The target is a bacterial Rieske domain-containing protein.

Target sequence: MTENNEIIRIQIPDDLLTYGIACITFEEQDIVILSHDNEYRAIERWCPHEDGDLGEGLMFGKHIKCPIHGYIFELDKGQCLNQLNMRAQIYEVEIDSQELILRKIA

Starting binder sequence: DLKEILKILEKMRLIAAKIAEKYFDEYDEKKAKGINYKETKKIIKILGKILEIIEKRIDEVEEEIKNQ

The predicted pose of the binder on its target:
Amino acid sequence: MTENNEIIRIQIPDDLLTYGIACITFEEQDIVILSHDNEYRAIERWCPHEDGDLGEGLMFGKHIKCPIHGYIFELDKGQCLNQLNMRAQIYEVEIDSQELILRKIA
Amino acid sequence: DLKEILKILEKMRLIAAKIAEKYFDEYDEKKAKGINYKETKKIIKILGKILEIIEKRIDEVEEEIKNQ
């Protein structure tokens, strides 16, 4: 069964345009949106290990490092590179006019 | 063989991630001590690009295995 998960539609945050990173909350979902190479990516804000704030993480390439325990997540699929049995929730990001459309991916 | 290539690429990804961990430790140490960390951050950025290349190749090989 293919599920169309809920669609999150938001205005593009000013912080994303200014700093390349923004945190948003939609219906109890805390999400970090990141700009890399003129593309937007989105990952759950709270690191799956112990809720480190990925919004305070260090971005490098298509990856983000959690500031607490140093777990590195790649931003296309959410795979943790230094704890291989861990995965973070990723969102597809699409631009529609002045809005972002986010969809969970597996 | 494609499965052997994938195994090598996954090992390369792990090694690159472990190298990045060492430079993140150095970055944190330098930042805490107020020492210039510009070159350390540049190395981390390059490692991110290396990881992107490896990950793209992994995706391509996985797709080829799936299509055999």

Nothing here is measured experimentally: all structures and effects on binding are computational predictions.

The first candidate carries F24→Q + D28→T + L51→I. In the starting binder, the first parent sequence, helix 1 sets F24 against target L58, F60 and K65 and pairs D28 with K65 in a salt bridge, while L51 on helix 2 meets target F60, H63 and L81. Is this a better, worse or equivalent binder? Worse, by prediction, with no reliable placement on the target. Losing an aromatic ring, losing a charge and reshaping a leucine could each contribute.

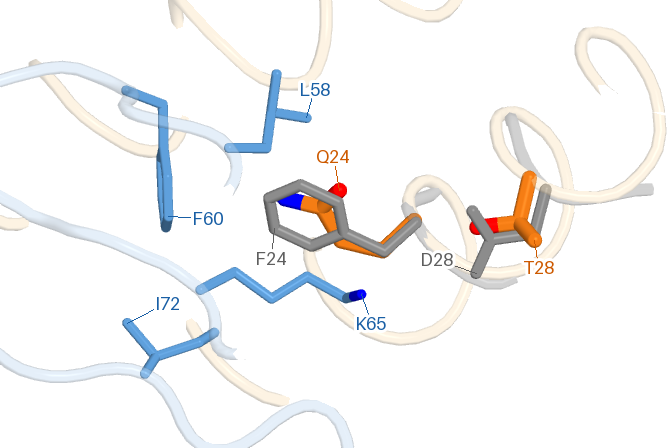
F24→Q + D28→T overlaid on the parent pose near target L58, F60, K65 and I72, with old side chains gray, new ones orange and target residues blue. Dashes in these pictures mark polar contacts in a single prediction; the text counts only contacts that most of the models share.

On helix 2, binder I44 rests against target F60. Does I44→W reduce affinity? Yes, predicted affinity falls, and the model finds no convincing docking. The broad indole ring may be too bulky here.

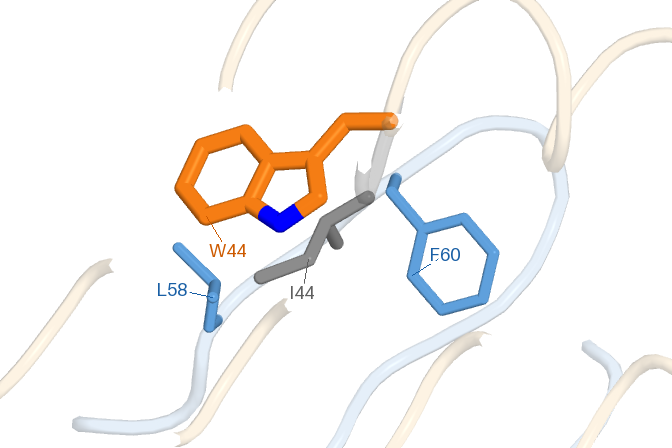
I44→W beside target L58 and F60.

Binder E55, on helix 2, lies against target H63 and hydrogen-bonds to it. Is binding diminished in the E55→L candidate? Yes, computed binding is diminished, and the pose becomes uncertain. Leucine cannot form that hydrogen bond, which may be part of the cost.

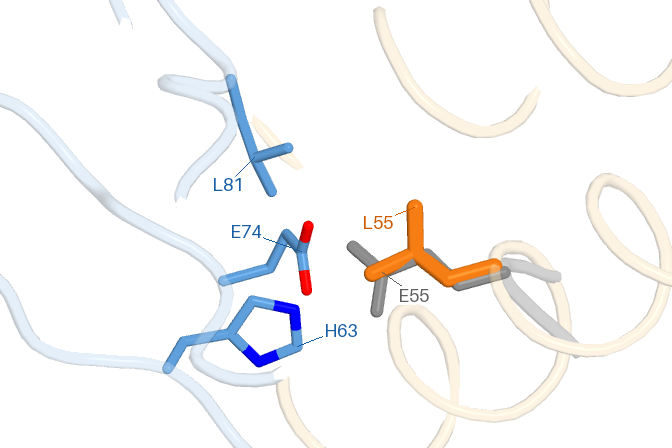
E55→L overlaid on the parent pose near target H63, E74 and L81.

On helix 1, binder E21 touches and hydrogen-bonds to target N82. Does E21→Q cost anything? No, modelled binding holds. Glutamine only grazes target G70, I72 and N82, so the bond seems dispensable. The parent sequence keeps E21.

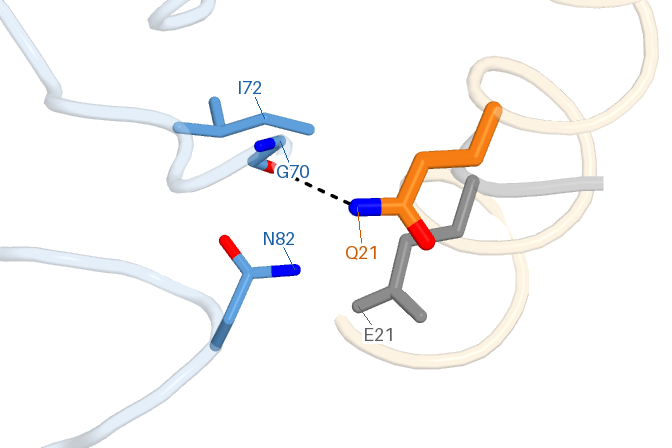
E21→Q with target G70, I72 and N82.

Binder E52, on helix 2, hydrogen-bonds to target H36 and the K62 backbone, and lies along G61 and K62, near the like-charged D37. Does E52→L make a better, worse or equivalent binder? A worse one is predicted, without a dependable pose. Losing the hydrogen bonds probably outweighs any relief of charge repulsion.

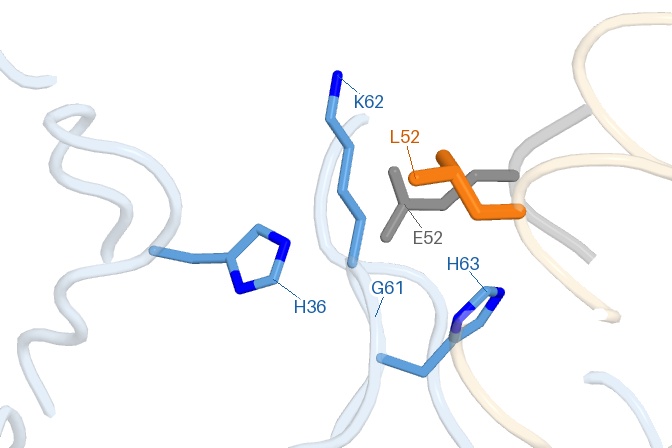
E52→L with target H36, G61, K62 and H63.

Returning to binder E55 and its bond with target H63, does E55→Q reduce affinity? Yes, affinity is expected to decrease, and docking is again uncertain. Glutamine keeps the length and can still hydrogen-bond, so the negative charge may matter in this setting.

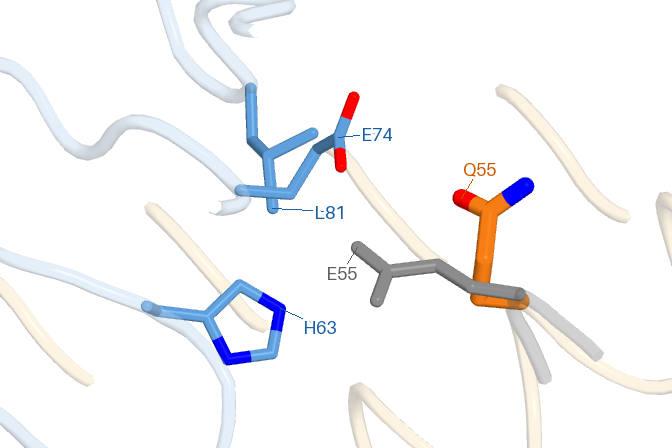
E55→Q near target H63, E74 and L81.

Binder K38, on helix 2, has no lasting contact with the target. Is binding diminished by K38→S? No, it is undiminished in the prediction. Serine makes no lasting contact either, which likely explains the indifference, and K38 stays.

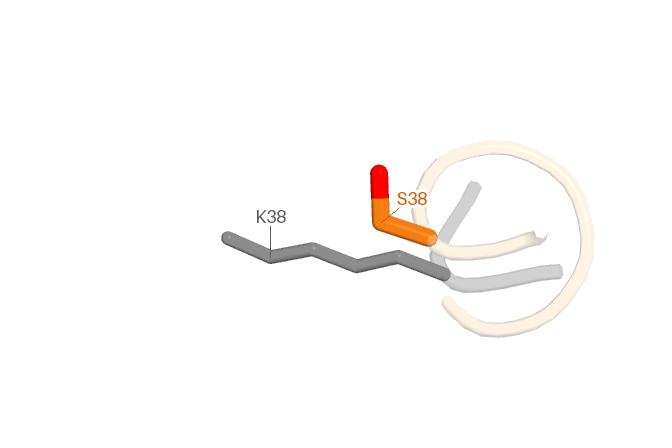
K38→S, with no target residue close enough to show.

Binder L51 sits against target F60, H63 and L81. Does L51→R cost any binding? Yes, the model predicts a loss and cannot settle on a pose. A long, charged side chain probably suits this largely nonpolar patch poorly.

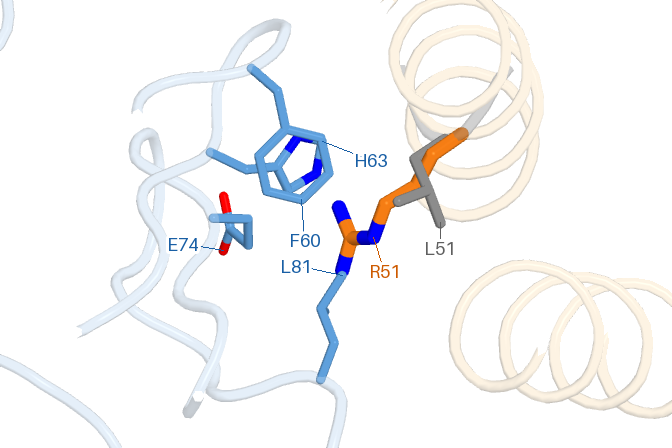
L51→R overlaid on the parent pose near target F60, H63, E74 and L81.

Binder K45, on helix 2, makes no persistent target contact. Is the K45→Q candidate better, worse or equivalent? Better, as computed. Glutamine hydrogen-bonds to the backbone of target M59 and leans on F60, suggesting that a neutral amide fits this strand better than lysine does. This becomes the parent sequence.

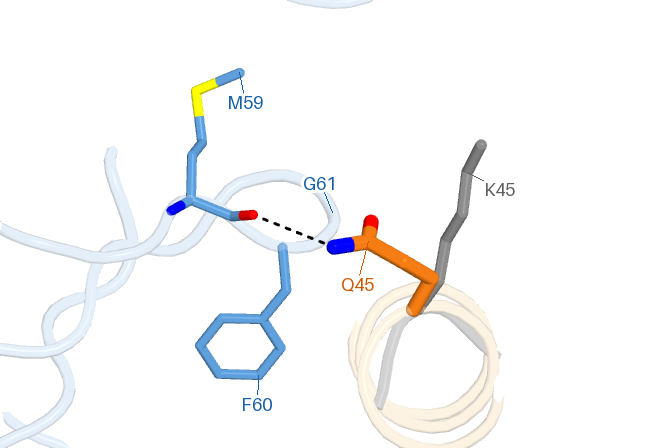
K45→Q with target M59, F60 and G61.

In this parent, A17 on binder helix 1 only brushes target I72 and L81. Does A17→V reduce affinity? No, predicted affinity rises greatly. Valine nestles against target L81 and N82, its extra methyl groups probably filling space that alanine leaves empty. The parent sequence now carries V17 and Q45.

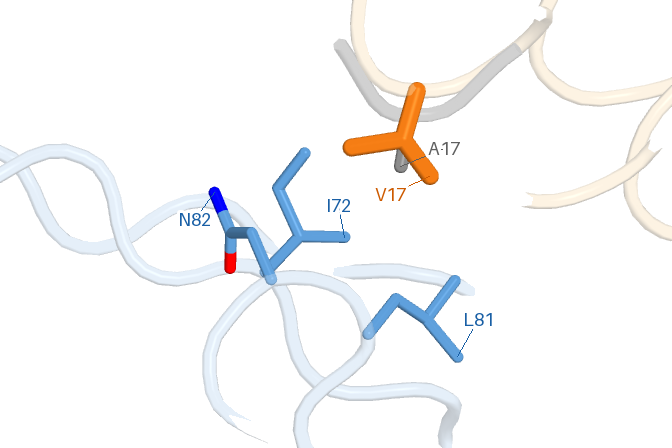
A17→V with target I72, L81 and N82.

Next comes E21→L + Q45→D + L51→F. Binder E21 bonds to target N82, Q45 engages M59 and F60, and L51 now touches H63 and L81. Is binding diminished? Yes, modelled binding is greatly diminished. L21 and D45 lose their predecessors' hydrogen bonds and only skim the target, while F51 contacts F60, H63 and L81. Undoing the benefit of Q45 is a plausible cause, but the three effects cannot be separated.

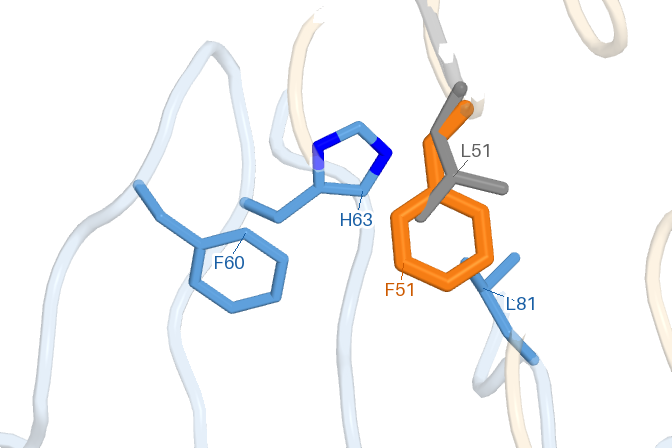
L51→F with target F60, H63 and L81.

N36, in the binder's loop, has no stable target contact. Does N36→D cost anything? No, computed binding holds. Aspartate also stays unengaged, so its charge seems to matter little, and the parent sequence is unchanged.

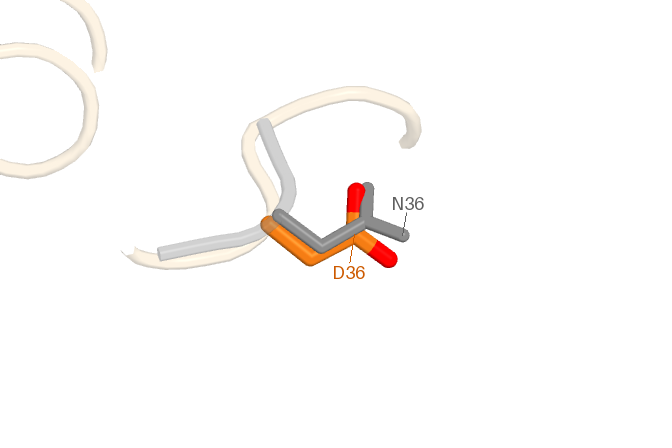
N36→D, with no target residue near enough to draw.

Consider R13→K + I44→Y + E55→Q. Binder R13, on helix 1, lightly touches target L81 and L84, I44 meets L58 and F60, and E55 bonds to H63. Better, worse or equivalent? Far worse, by prediction. K13 just brushes L81, Y44 keeps only F60, Q55 loses its hold on H63, and the salt bridge from binder D59 to target K77 disappears. E55→Q is unfavorable alone in the starting binder, so it may contribute, as may the large ring at 44.

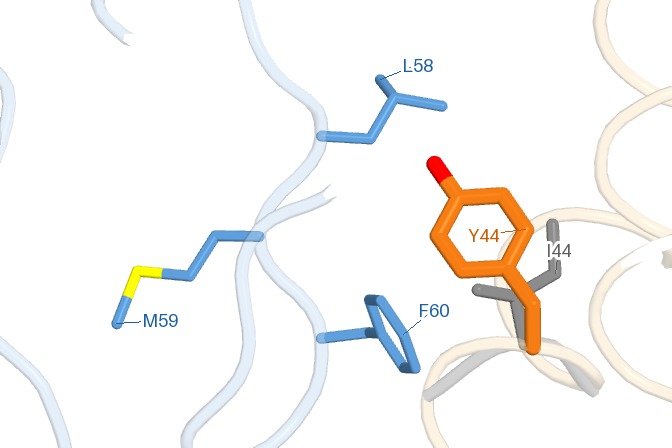
I44→Y with target L58, M59 and F60.

Binder E55 still lies against target H63 and bonds to it. Does E55→N reduce affinity? Yes, predicted affinity decreases. Asparagine keeps the hydrogen bond, and binder R13 settles against target L81, but the shorter, neutral side chain no longer lies along H63. The bond alone is apparently not enough in this parent.

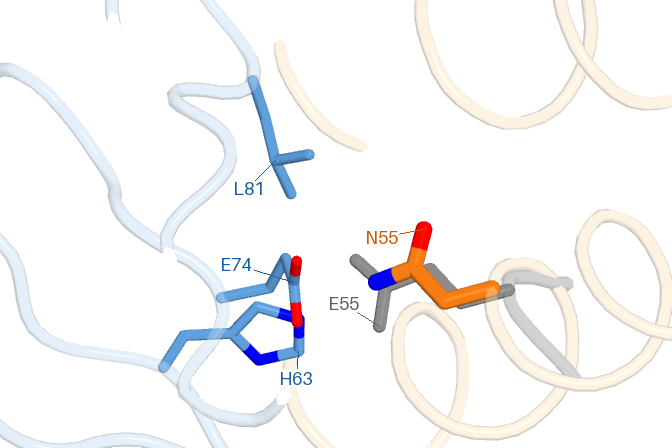
E55→N near target H63, E74 and L81.

Take F24→L + I44→M + E52→D. Binder F24 contacts target L58, F60, K65 and I72, I44 contacts L58 and F60, and E52 engages H36, G61 and K62. Is binding diminished? No, it is expected to be about the same. L24 keeps the same partners, and M44 keeps L58. D52 retains G61 and K62, trades the H36 bond for one to H63, and is no longer close to D37. These replacements may each be mild or may offset one another, and none is carried forward.

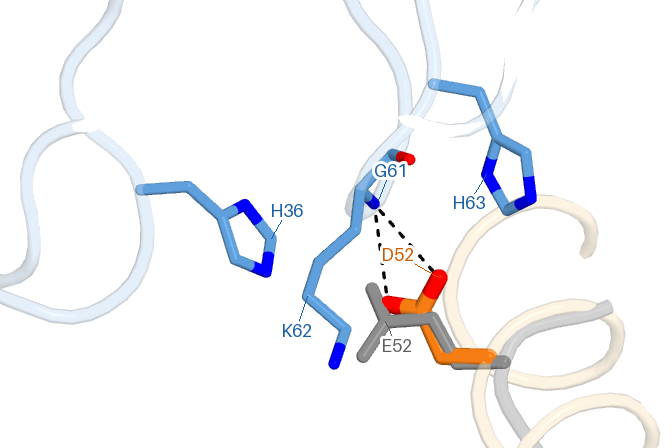
E52→D with target H36, G61, K62 and H63.

Now take K41→Y + E52→D + E55→N. Binder K41, on helix 2, grazes target L58, E52 bonds to H36 and the K62 backbone, and E55 bonds to H63. Does this cost any binding? No, the model predicts a gain, and this becomes the parent sequence. Y41 rests against target L58, D52 bonds to the K62 backbone and H63, N55 also bonds to H63, and binder R13 firms up against L81. Since E55→N is unfavorable alone, its companions presumably compensate, through the added ring contact, the shared hold on H63, or both.

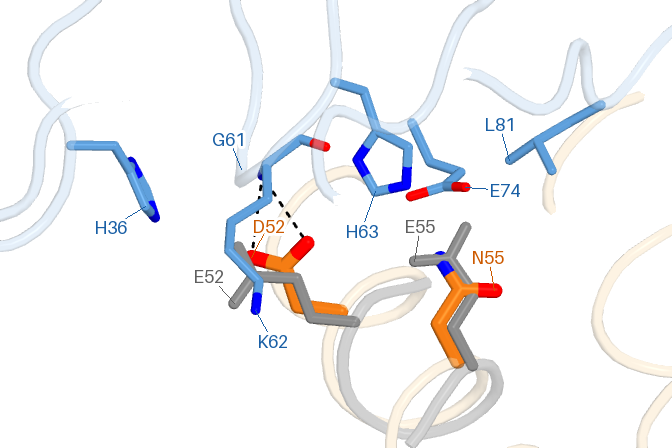
E52→D + E55→N with target H36, G61, K62, H63, E74 and L81.

That candidate, A17→V + K41→Y + K45→Q + E52→D + E55→N, is the best overall, with a confidently modelled interface and far better predicted binding than the starting binder.

Final binder sequence: DLKEILKILEKMRLIAVKIAEKYFDEYDEKKAKGINYKETYKIIQILGKILDIINKRIDEVEEEIKNQ

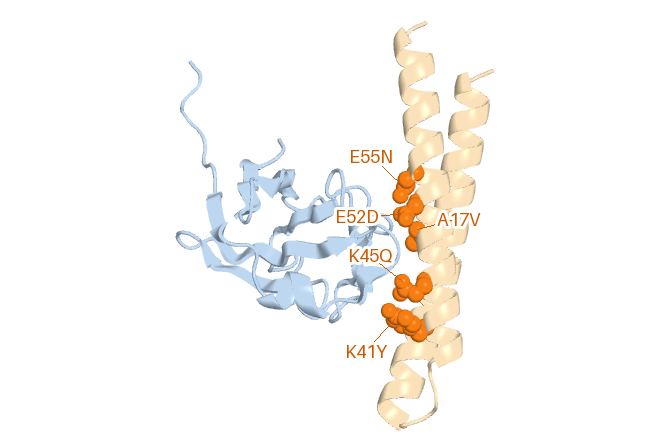
The final complex, with the target pale blue, the binder pale orange and side chains that differ from the start as orange spheres.

Against this target, the predictions favor nonpolar contact over two patches. Target L81 and N82 suit a compact valine at binder position 17, the largest single gain. Target L58 and F60 suit phenylalanine or perhaps leucine at 24 and an aliphatic side chain at 44, with tyrosine at 41 joining them in the best design. Leucine remains the favored residue at binder 51, beside target H63.

Around these patches, the predictions favor glutamine at binder 45 for the target M59 backbone, an acid at 52 for the K62 backbone, and retaining the D59 salt bridge to target K77. Target H63 is served by glutamate at binder 55, or by asparagine when accompanied by Y41 and D52. The replacements to avoid are large rings at 44, arginine at 51, leucine at 52, and neutralizing 55 on its own.